The target is the septum site-determining protein MinC from Pseudomonadota.

Target sequence: AASGGLMLKAPLRSGKAIVHPDGDVIVLGSVASGSEIIAAGSIHVYGTLRGRASAGALGNRGARIFCRKNEAELLAVDGWYVTAEEMEGVSRGKPVQAFLDGDALRVSTLS

Starting nanobody, numbered sequentially: QVQLVESGGGLVQPGRSLRLSCAASGYISDIYLAAWYRQAPGKQRELVASIITGGFTFYADSVKGRFTISRDNGKNTVYLQMNSLKPEDTAVYYCNVRRYDYWGQGTQVTVSS

This is the structural model for those sequences.
Amino acid sequence: AASGGLMLKAPLRSGKAIVHPDGDVIVLGSVASGSEIIAAGSIHVYGTLRGRASAGALGNRGARIFCRKNEAELLAVDGWYVTAEEMEGVSRGKPVQAFLDGDALRVSTLS
Amino acid sequence: QVQLVESGGGLVQPGRSLRLSCAASGYISDIYLAAWYRQAPGKQRELVASIITGGFTFYADSVKGRFTISRDNGKNTVYLQMNSLKPEDTAVYYCNVRRYDYWGQGTQVTVSS
Repeated sequence: AASGGLMLKAPLRSGKAIVHPDGDVIVLGSVASGSEIIAAGSIHVYGTLRGRASAGALGNRGARIFCRKNEAELLAVDGWYVTAEEMEGVSRGKPVQAFLDGDALRVSTLS
Repeated sequence: QVQLVESGGGLVQPGRSLRLSCAASGYISDIYLAAWYRQAPGKQRELVASIITGGFTFYADSVKGRFTISRDNGKNTVYLQMNSLKPEDTAVYYCNVRRYDYWGQGTQVTVSS
């Protein structure tokens, strides 16, 4: 059976990693540069995401990454990823979702 | 052009172990995620295990505690150690690497008395 999500009620500080193999990760705060979130499910960051986030790590291609302000070093779903350089100028600094569209990771601004 | 080659499959009795290897031909810049999938006759391909850069690993519930995915830091090689094998593990096992979705040809694992 699926387990519930993992909720962090504080920011994720630099040099820290959260690995949740059984579901979603929710962060009520920002994620610092040099930190990492890896989840079997979706990742929700209610703050600025500056580190790396990898959703769907056990084959859930429907997983998504949400954040209020995208300053991520890397976003990945099921191993398909985009880097900060690839996101430059369009989605950075904005509230976004990241998801698979076929075999490509798409990053769209949220309204 | 990169090709992945799986090896180490075979016929084994229940309770025994096998170690699968997946080696890349040619150049791959960085492997972000490597995974093992399996497909039994008449069933859909299912993910068995994955390993992400940094060494973080994930396992399907059906193999947790029995299988271990790993990779060689100095080589483009990914392994699947399969312990306590069961007949239900019988399948063709495929390796896959992302982000460019390279696949191997598969190696047969048969677990039977």

All structures and binding outcomes here are computed predictions, with no affinity measurements behind them.

## Round 1

After Arg98Tyr/Arg99Lys in CDR3, how well does this binder bind? Probably far less well. The original Arg98 forms a salt bridge with target Asp78, while Arg99 pairs with target Glu86 and hydrogen-bonds to the target's Tyr81 backbone. The variant has no reliable pose, and neither replacement can be blamed alone.

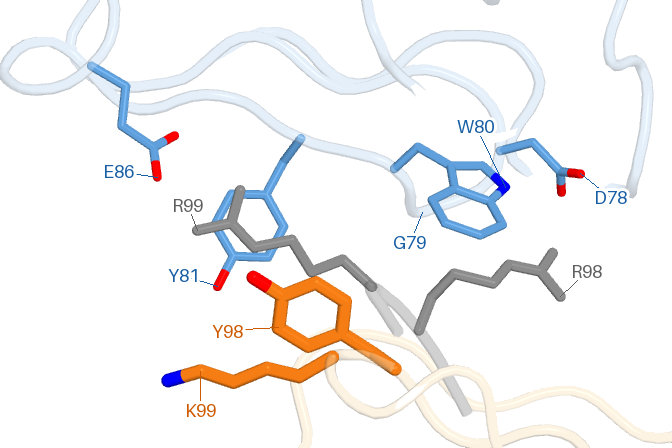
Arg98Tyr/Arg99Lys overlaid on the earlier pose near target Asp78, Tyr81 and Glu86, with old side chains gray, new ones orange and target residues blue. In every panel, a dashed line is a polar contact in that particular model; some don't hold up in repeat predictions, and the text doesn't count them.

## Round 2

Can you tell me whether Arg98Glu improves or worsens binding? It worsens predicted binding greatly, leaving no dependable pose. Arg98 lies against target Asp78, Gly79 and Trp80, so glutamate plausibly turns attraction to Asp78 into repulsion.

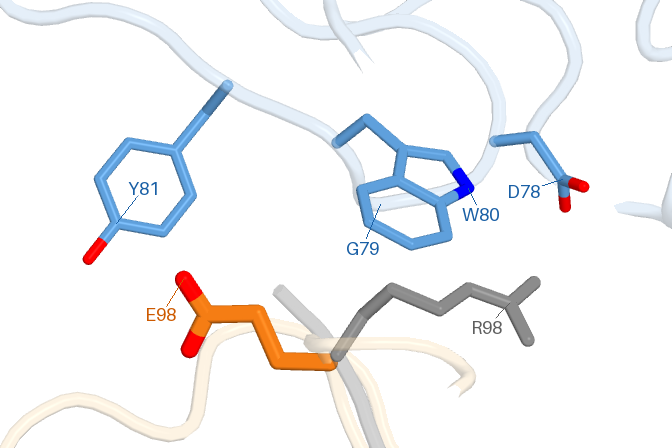
Arg98Glu overlaid on the earlier pose near target Asp78, Gly79 and Trp80.

## Round 3

Would Tyr32Pro/Leu33Tyr in CDR1 leave the binder binding any differently from the running best? Yes, far more weakly in the prediction. Tyr32 hydrogen-bonds to target Ser54 and rests on target Leu74, Ala76, Gly79 and Tyr81; Leu33 also touches Gly79. The variant's placement is uncertain, perhaps from losing one ring, adding another, or both.

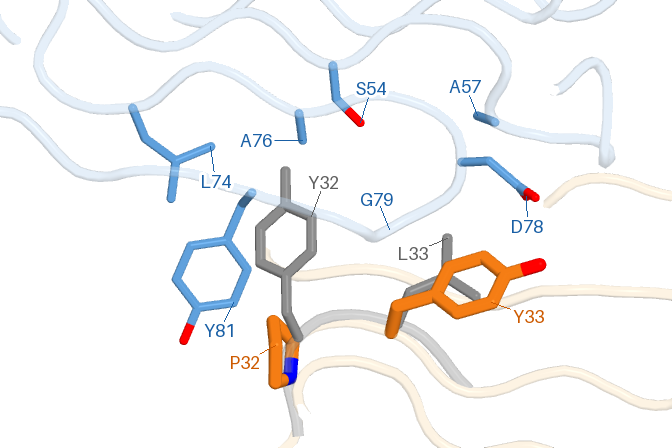
Tyr32Pro/Leu33Tyr overlaid on the earlier pose near target Ser54, Leu74, Gly79 and Tyr81.

## Round 4

Would Ile52Phe/Phe58Leu in CDR2 be considered affinity-maturing? Yes, predicted affinity rises, and this becomes the running best. Phe52 settles against target Ile38, which Ile52 only grazed. Binder Leu58 gives up target Val19 but keeps target Pro21, Ile38, Ala57 and Leu58.

Binder Tyr32 switches its hydrogen bond from target Ser54 to Glu36 and gains contact with target Arg52, while binder Ser50 loses its bond to the target's Ala57 backbone. A better hydrophobic fit may explain the gain, but the credit belongs to the pair.

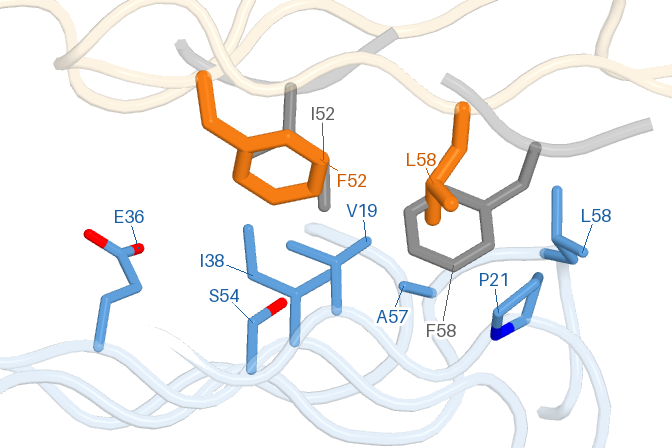
Ile52Phe/Phe58Leu with target Pro21, Ile38, Ala57 and Leu58.

## Round 5

Should I prioritize Tyr32Phe when choosing binders to make? No, predicted binding falls sharply. Removing the hydroxyl ends the hydrogen bond to target Glu36, and the ring leaves target Arg52, Ser54 and Leu74, keeping only Tyr81. The hydroxyl seems to hold the ring in place.

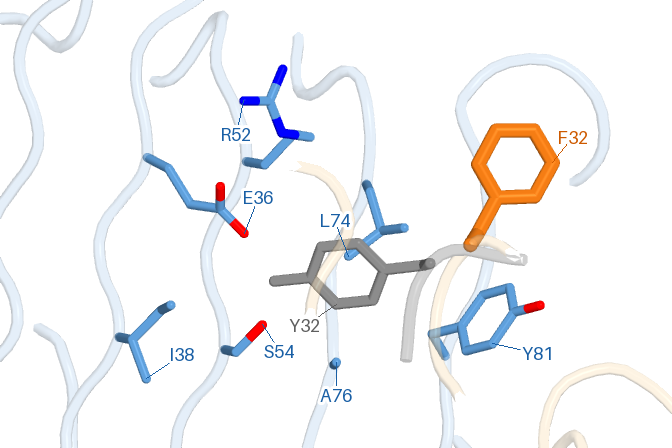
Tyr32Phe with target Glu36, Arg52, Leu74 and Tyr81.

## Round 6

Is it true that Gly55Asp in CDR2 would leave binding unaffected? No, it is expected to drop steeply. Neither residue touches the target consistently, yet binder Tyr32 loses target Glu36 and Arg52. Glycine may allow a loop shape that aspartate disturbs.

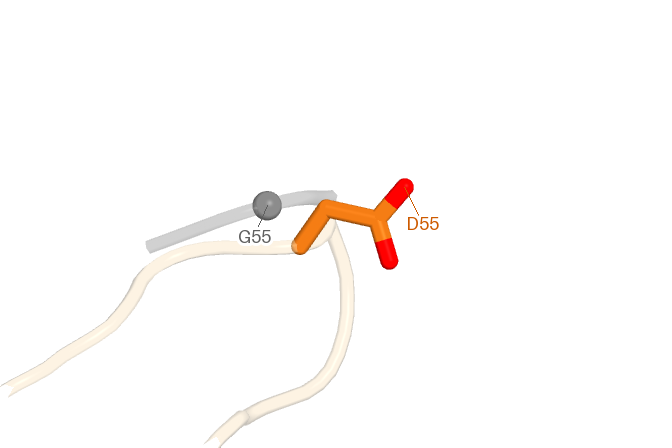
Gly55Asp, with no target residue close enough to draw.

## Round 7

After Phe52Asn, how well does this binder bind? Probably much less well. Asparagine gains a hydrogen bond to target Glu36 but abandons target Ile38, and binder Tyr32 packs less extensively. The polar bond apparently cannot replace the hydrophobic contact.

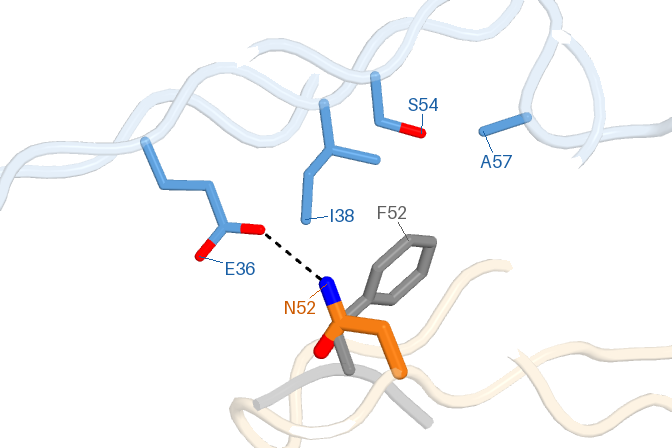
Phe52Asn with target Glu36 and Ile38.

## Round 8

Can you tell me whether Leu33Pro improves or worsens binding? It worsens it severely in the model. Proline touches target Tyr81 instead of Gly79, and neighboring binder Tyr32 loses target Glu36 and Arg52. Proline's constrained backbone may distort CDR1.

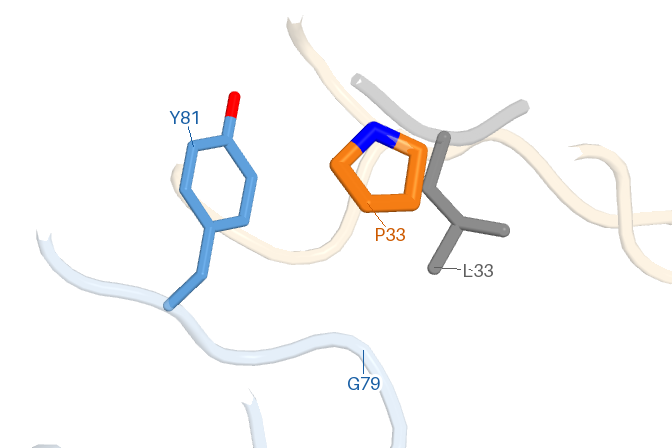
Leu33Pro with target Gly79 and Tyr81.

## Round 9

Would Phe52Trp leave the binder binding any differently from the running best? No, essentially no differently in the prediction, so Phe52 stays. Tryptophan keeps target Ile38, reaches target Ala57 and hydrogen-bonds to target Ser54. Binder Tyr32 loses its Ser54 contact, which may offset those gains.

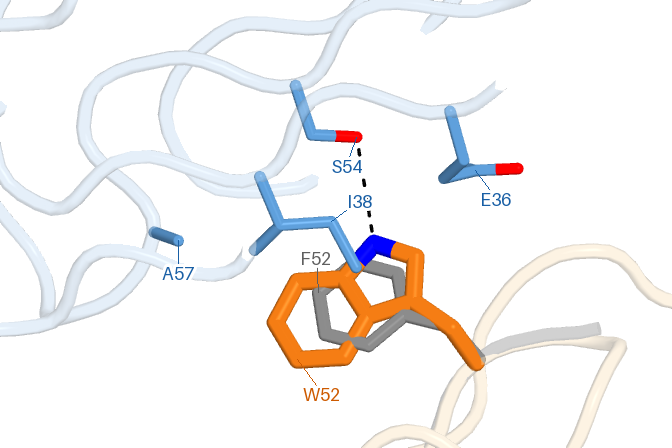
Phe52Trp with target Ile38, Ser54 and Ala57.

## Round 10

Would binder Leu58Tyr be considered affinity-maturing? No, it badly erodes predicted affinity, and no convincing pose emerges. The leucine sits among the nonpolar target residues Pro21, Ile38, Ala57 and Leu58. Phenylalanine fitted here at the start, so tyrosine's hydroxyl may be the problem, or a ring may fit poorly once Phe52 is present.

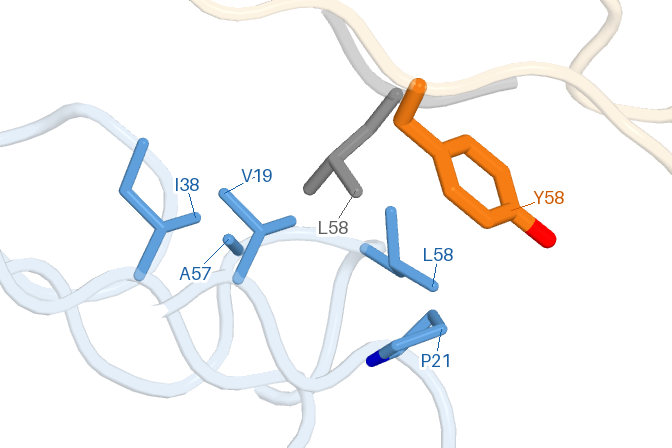
Leu58Tyr with target Pro21, Ile38, Ala57 and Leu58.

## Round 11

Should I prioritize Arg99Val? No, computed binding falls a long way. Valine keeps the contact with target Tyr81 but loses the salt bridge to target Glu86. That need not be the cause: a branched, nonpolar side chain may simply suit this loop position poorly.

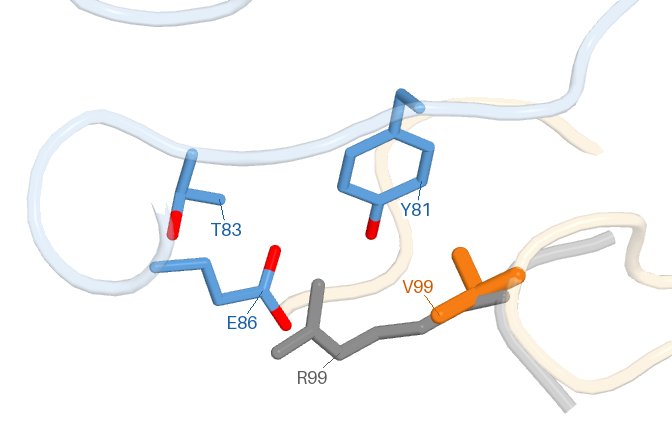
Arg99Val with target Tyr81 and Glu86.

## Round 12

Is it true that Phe52His would leave binding unaffected? No, a large drop is predicted. Histidine still touches target Ile38, so the contacts do not explain it. Its smaller, more polar ring may cover that hydrophobic side chain less well.

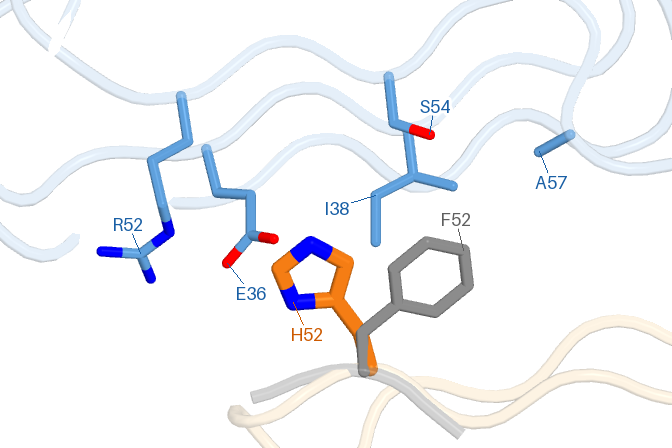
Phe52His with target Glu36, Ile38 and Ser54.

## Round 13

After binder Leu58Glu, how well does this binder bind? Probably far less well, and its position becomes uncertain. Glutamate would put a charge into the greasy patch around target Pro21 and Ile38, where shedding water is likely costly.

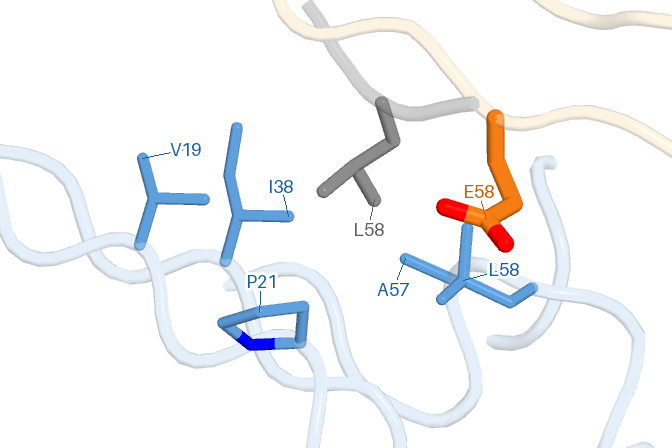
Leu58Glu with target Pro21, Ile38, Ala57 and Leu58.

## Round 14

Can you tell me whether Ser50Phe/Leu58Arg improves or worsens binding? It worsens predicted binding heavily, with no trustworthy pose. Ser50 only brushes target Ala57, and phenylalanine might crowd it, while arginine brings charge to the hydrophobic patch. Either or both could be responsible.

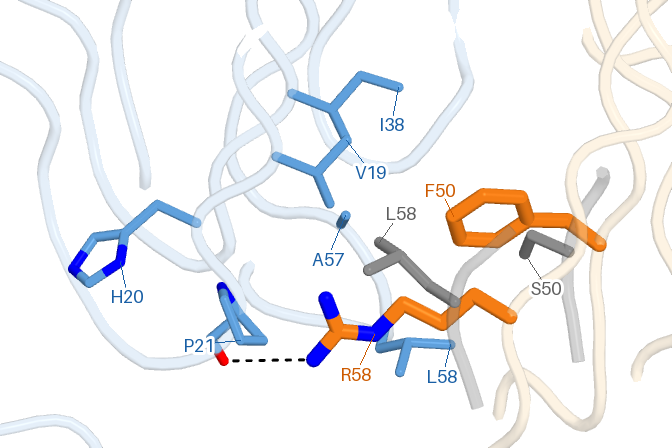
Ser50Phe/Leu58Arg with target Pro21, Ile38, Ala57 and Leu58.

## Round 15

Would Arg98Leu leave the binder binding any differently from the running best? Yes, more weakly in the prediction. Arg98 now lies on target Gly79 and Trp80, without its original salt bridge. Leucine keeps only Gly79, suggesting that arginine's reach to Trp80 matters.

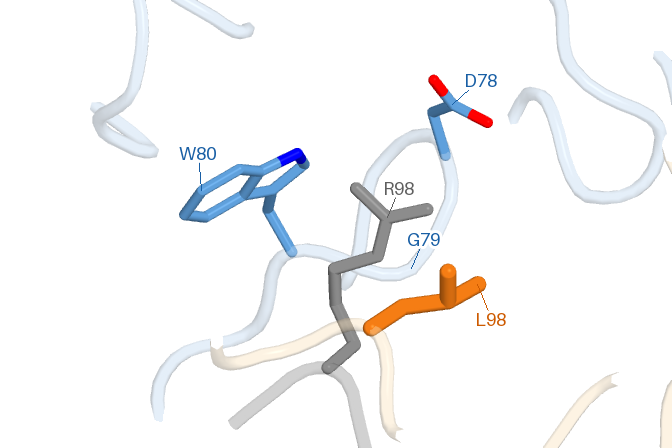
Arg98Leu with target Asp78, Gly79 and Trp80.

## Round 16

Would binder Leu58Gly be considered affinity-maturing? No, predicted affinity erodes drastically, and the model finds no settled pose. Glycine has no side chain to cover target Pro21, Ile38, Ala57 and Leu58, so the patch is presumably left unfilled.

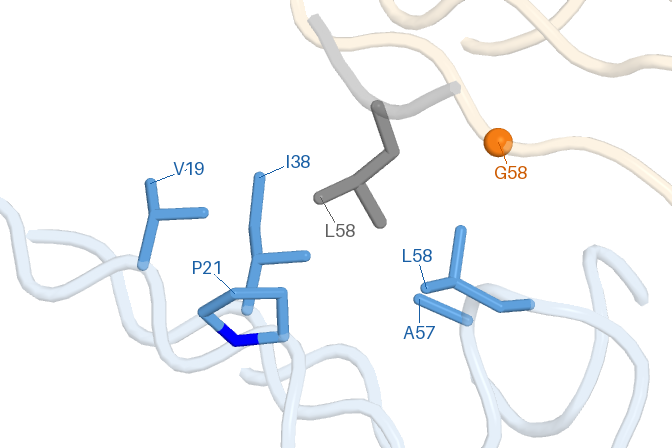
Leu58Gly with target Pro21, Ile38, Ala57 and Leu58.

## Round 17

Should I prioritize Ala34Val in CDR1? Yes, predicted binding rises, making this the running best. Neither residue has a lasting target contact. Elsewhere, binder Tyr32 stops packing against target Glu36, binder Asp101 leaves target Trp80, and binder Arg98 nears the like-charged target Arg61. None of this explains the gain; valine may support the loops from within the nanobody.

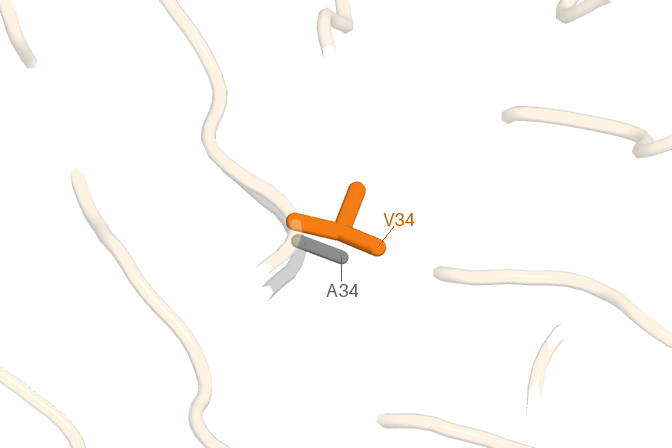
Ala34Val, with no target residue close enough to draw.

## Round 18

Is it true that Arg99Asn would leave binding unaffected? No, it is expected to rise, and Asn99 joins the running best. The salt bridge to target Glu86 goes, but Asn99 keeps the contact with target Tyr81 and hydrogen-bonds to its backbone. Binder Leu58 also regains target Pro21. Valine lacked this hydrogen bond, which may matter more than charge.

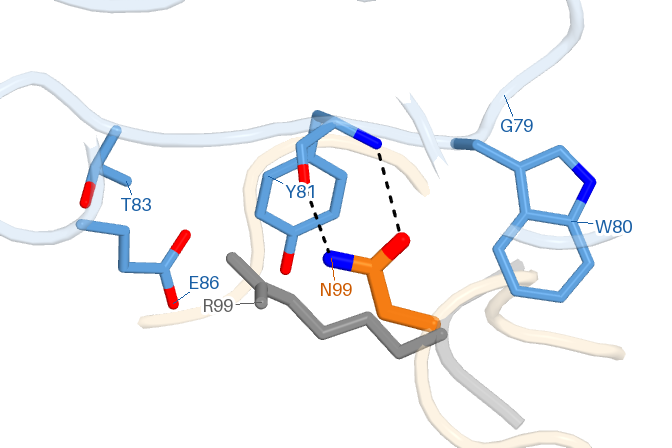
Arg99Asn with target Trp80, Tyr81 and Glu86.

## Round 19

After Phe56Ile/Asp101Asn, how well does this binder bind? Probably about as well as before, so neither replacement is kept. In CDR2, Ile56 holds target Val19 and Ile38 but loses Ala17 and Glu36, and binder Leu58 loses target Pro21 and Ile38. In CDR3, Asn101 removes a like charge near target Asp103 and touches target Trp80. These effects may cancel.

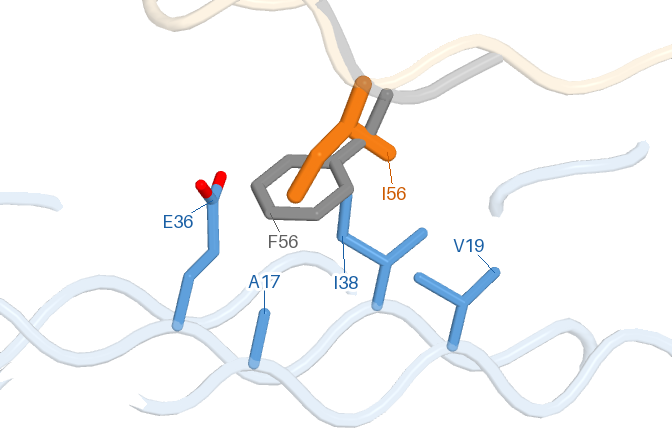
Phe56Ile with target Ala17, Val19, Glu36 and Ile38.

## What the target wants

The best design overall carries Ala34Val/Ile52Phe/Phe58Leu/Arg99Asn. It has a confidently modelled interface and is predicted to bind far better than the start.

Final sequence: QVQLVESGGGLVQPGRSLRLSCAASGYISDIYLVAWYRQAPGKQRELVASIFTGGFTLYADSVKGRFTISRDNGKNTVYLQMNSLKPEDTAVYYCNVRNYDYWGQGTQVTVSS

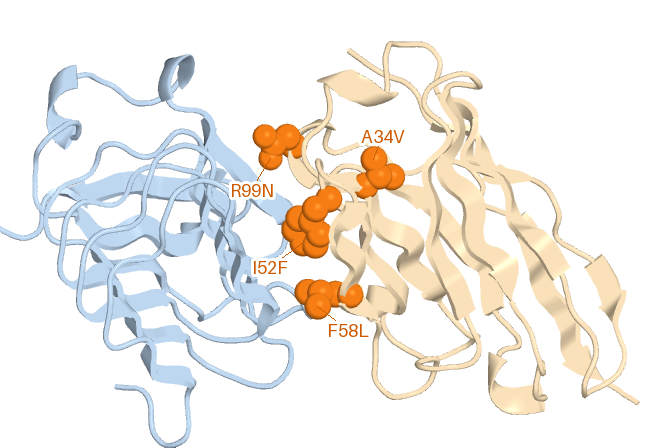
The final complex, with the target pale blue, the binder pale orange and changed side chains as orange spheres.

The predictions favor hydrophobic cover from CDR2: phenylalanine or tryptophan at binder position 52 against target Ile38, Phe56 over target Val19 and Ile38, and leucine at 58 on the patch around target Pro21 and Ala57.

In CDR1, they favor Tyr32, with its hydroxyl bonded to target Glu36, and Leu33 against target Gly79. In CDR3, they favor Arg98 across target Gly79 and Trp80, and Asn99 bonded to the target's Tyr81 backbone. Binder Val34 and Gly55 are preferred despite making no steady contact.

On the binder, the predictions argue against smaller polar residues at 52; tyrosine, charge or glycine at 58; phenylalanine at 32; proline at 33; aspartate at 55; glutamate or leucine at 98; and valine at 99.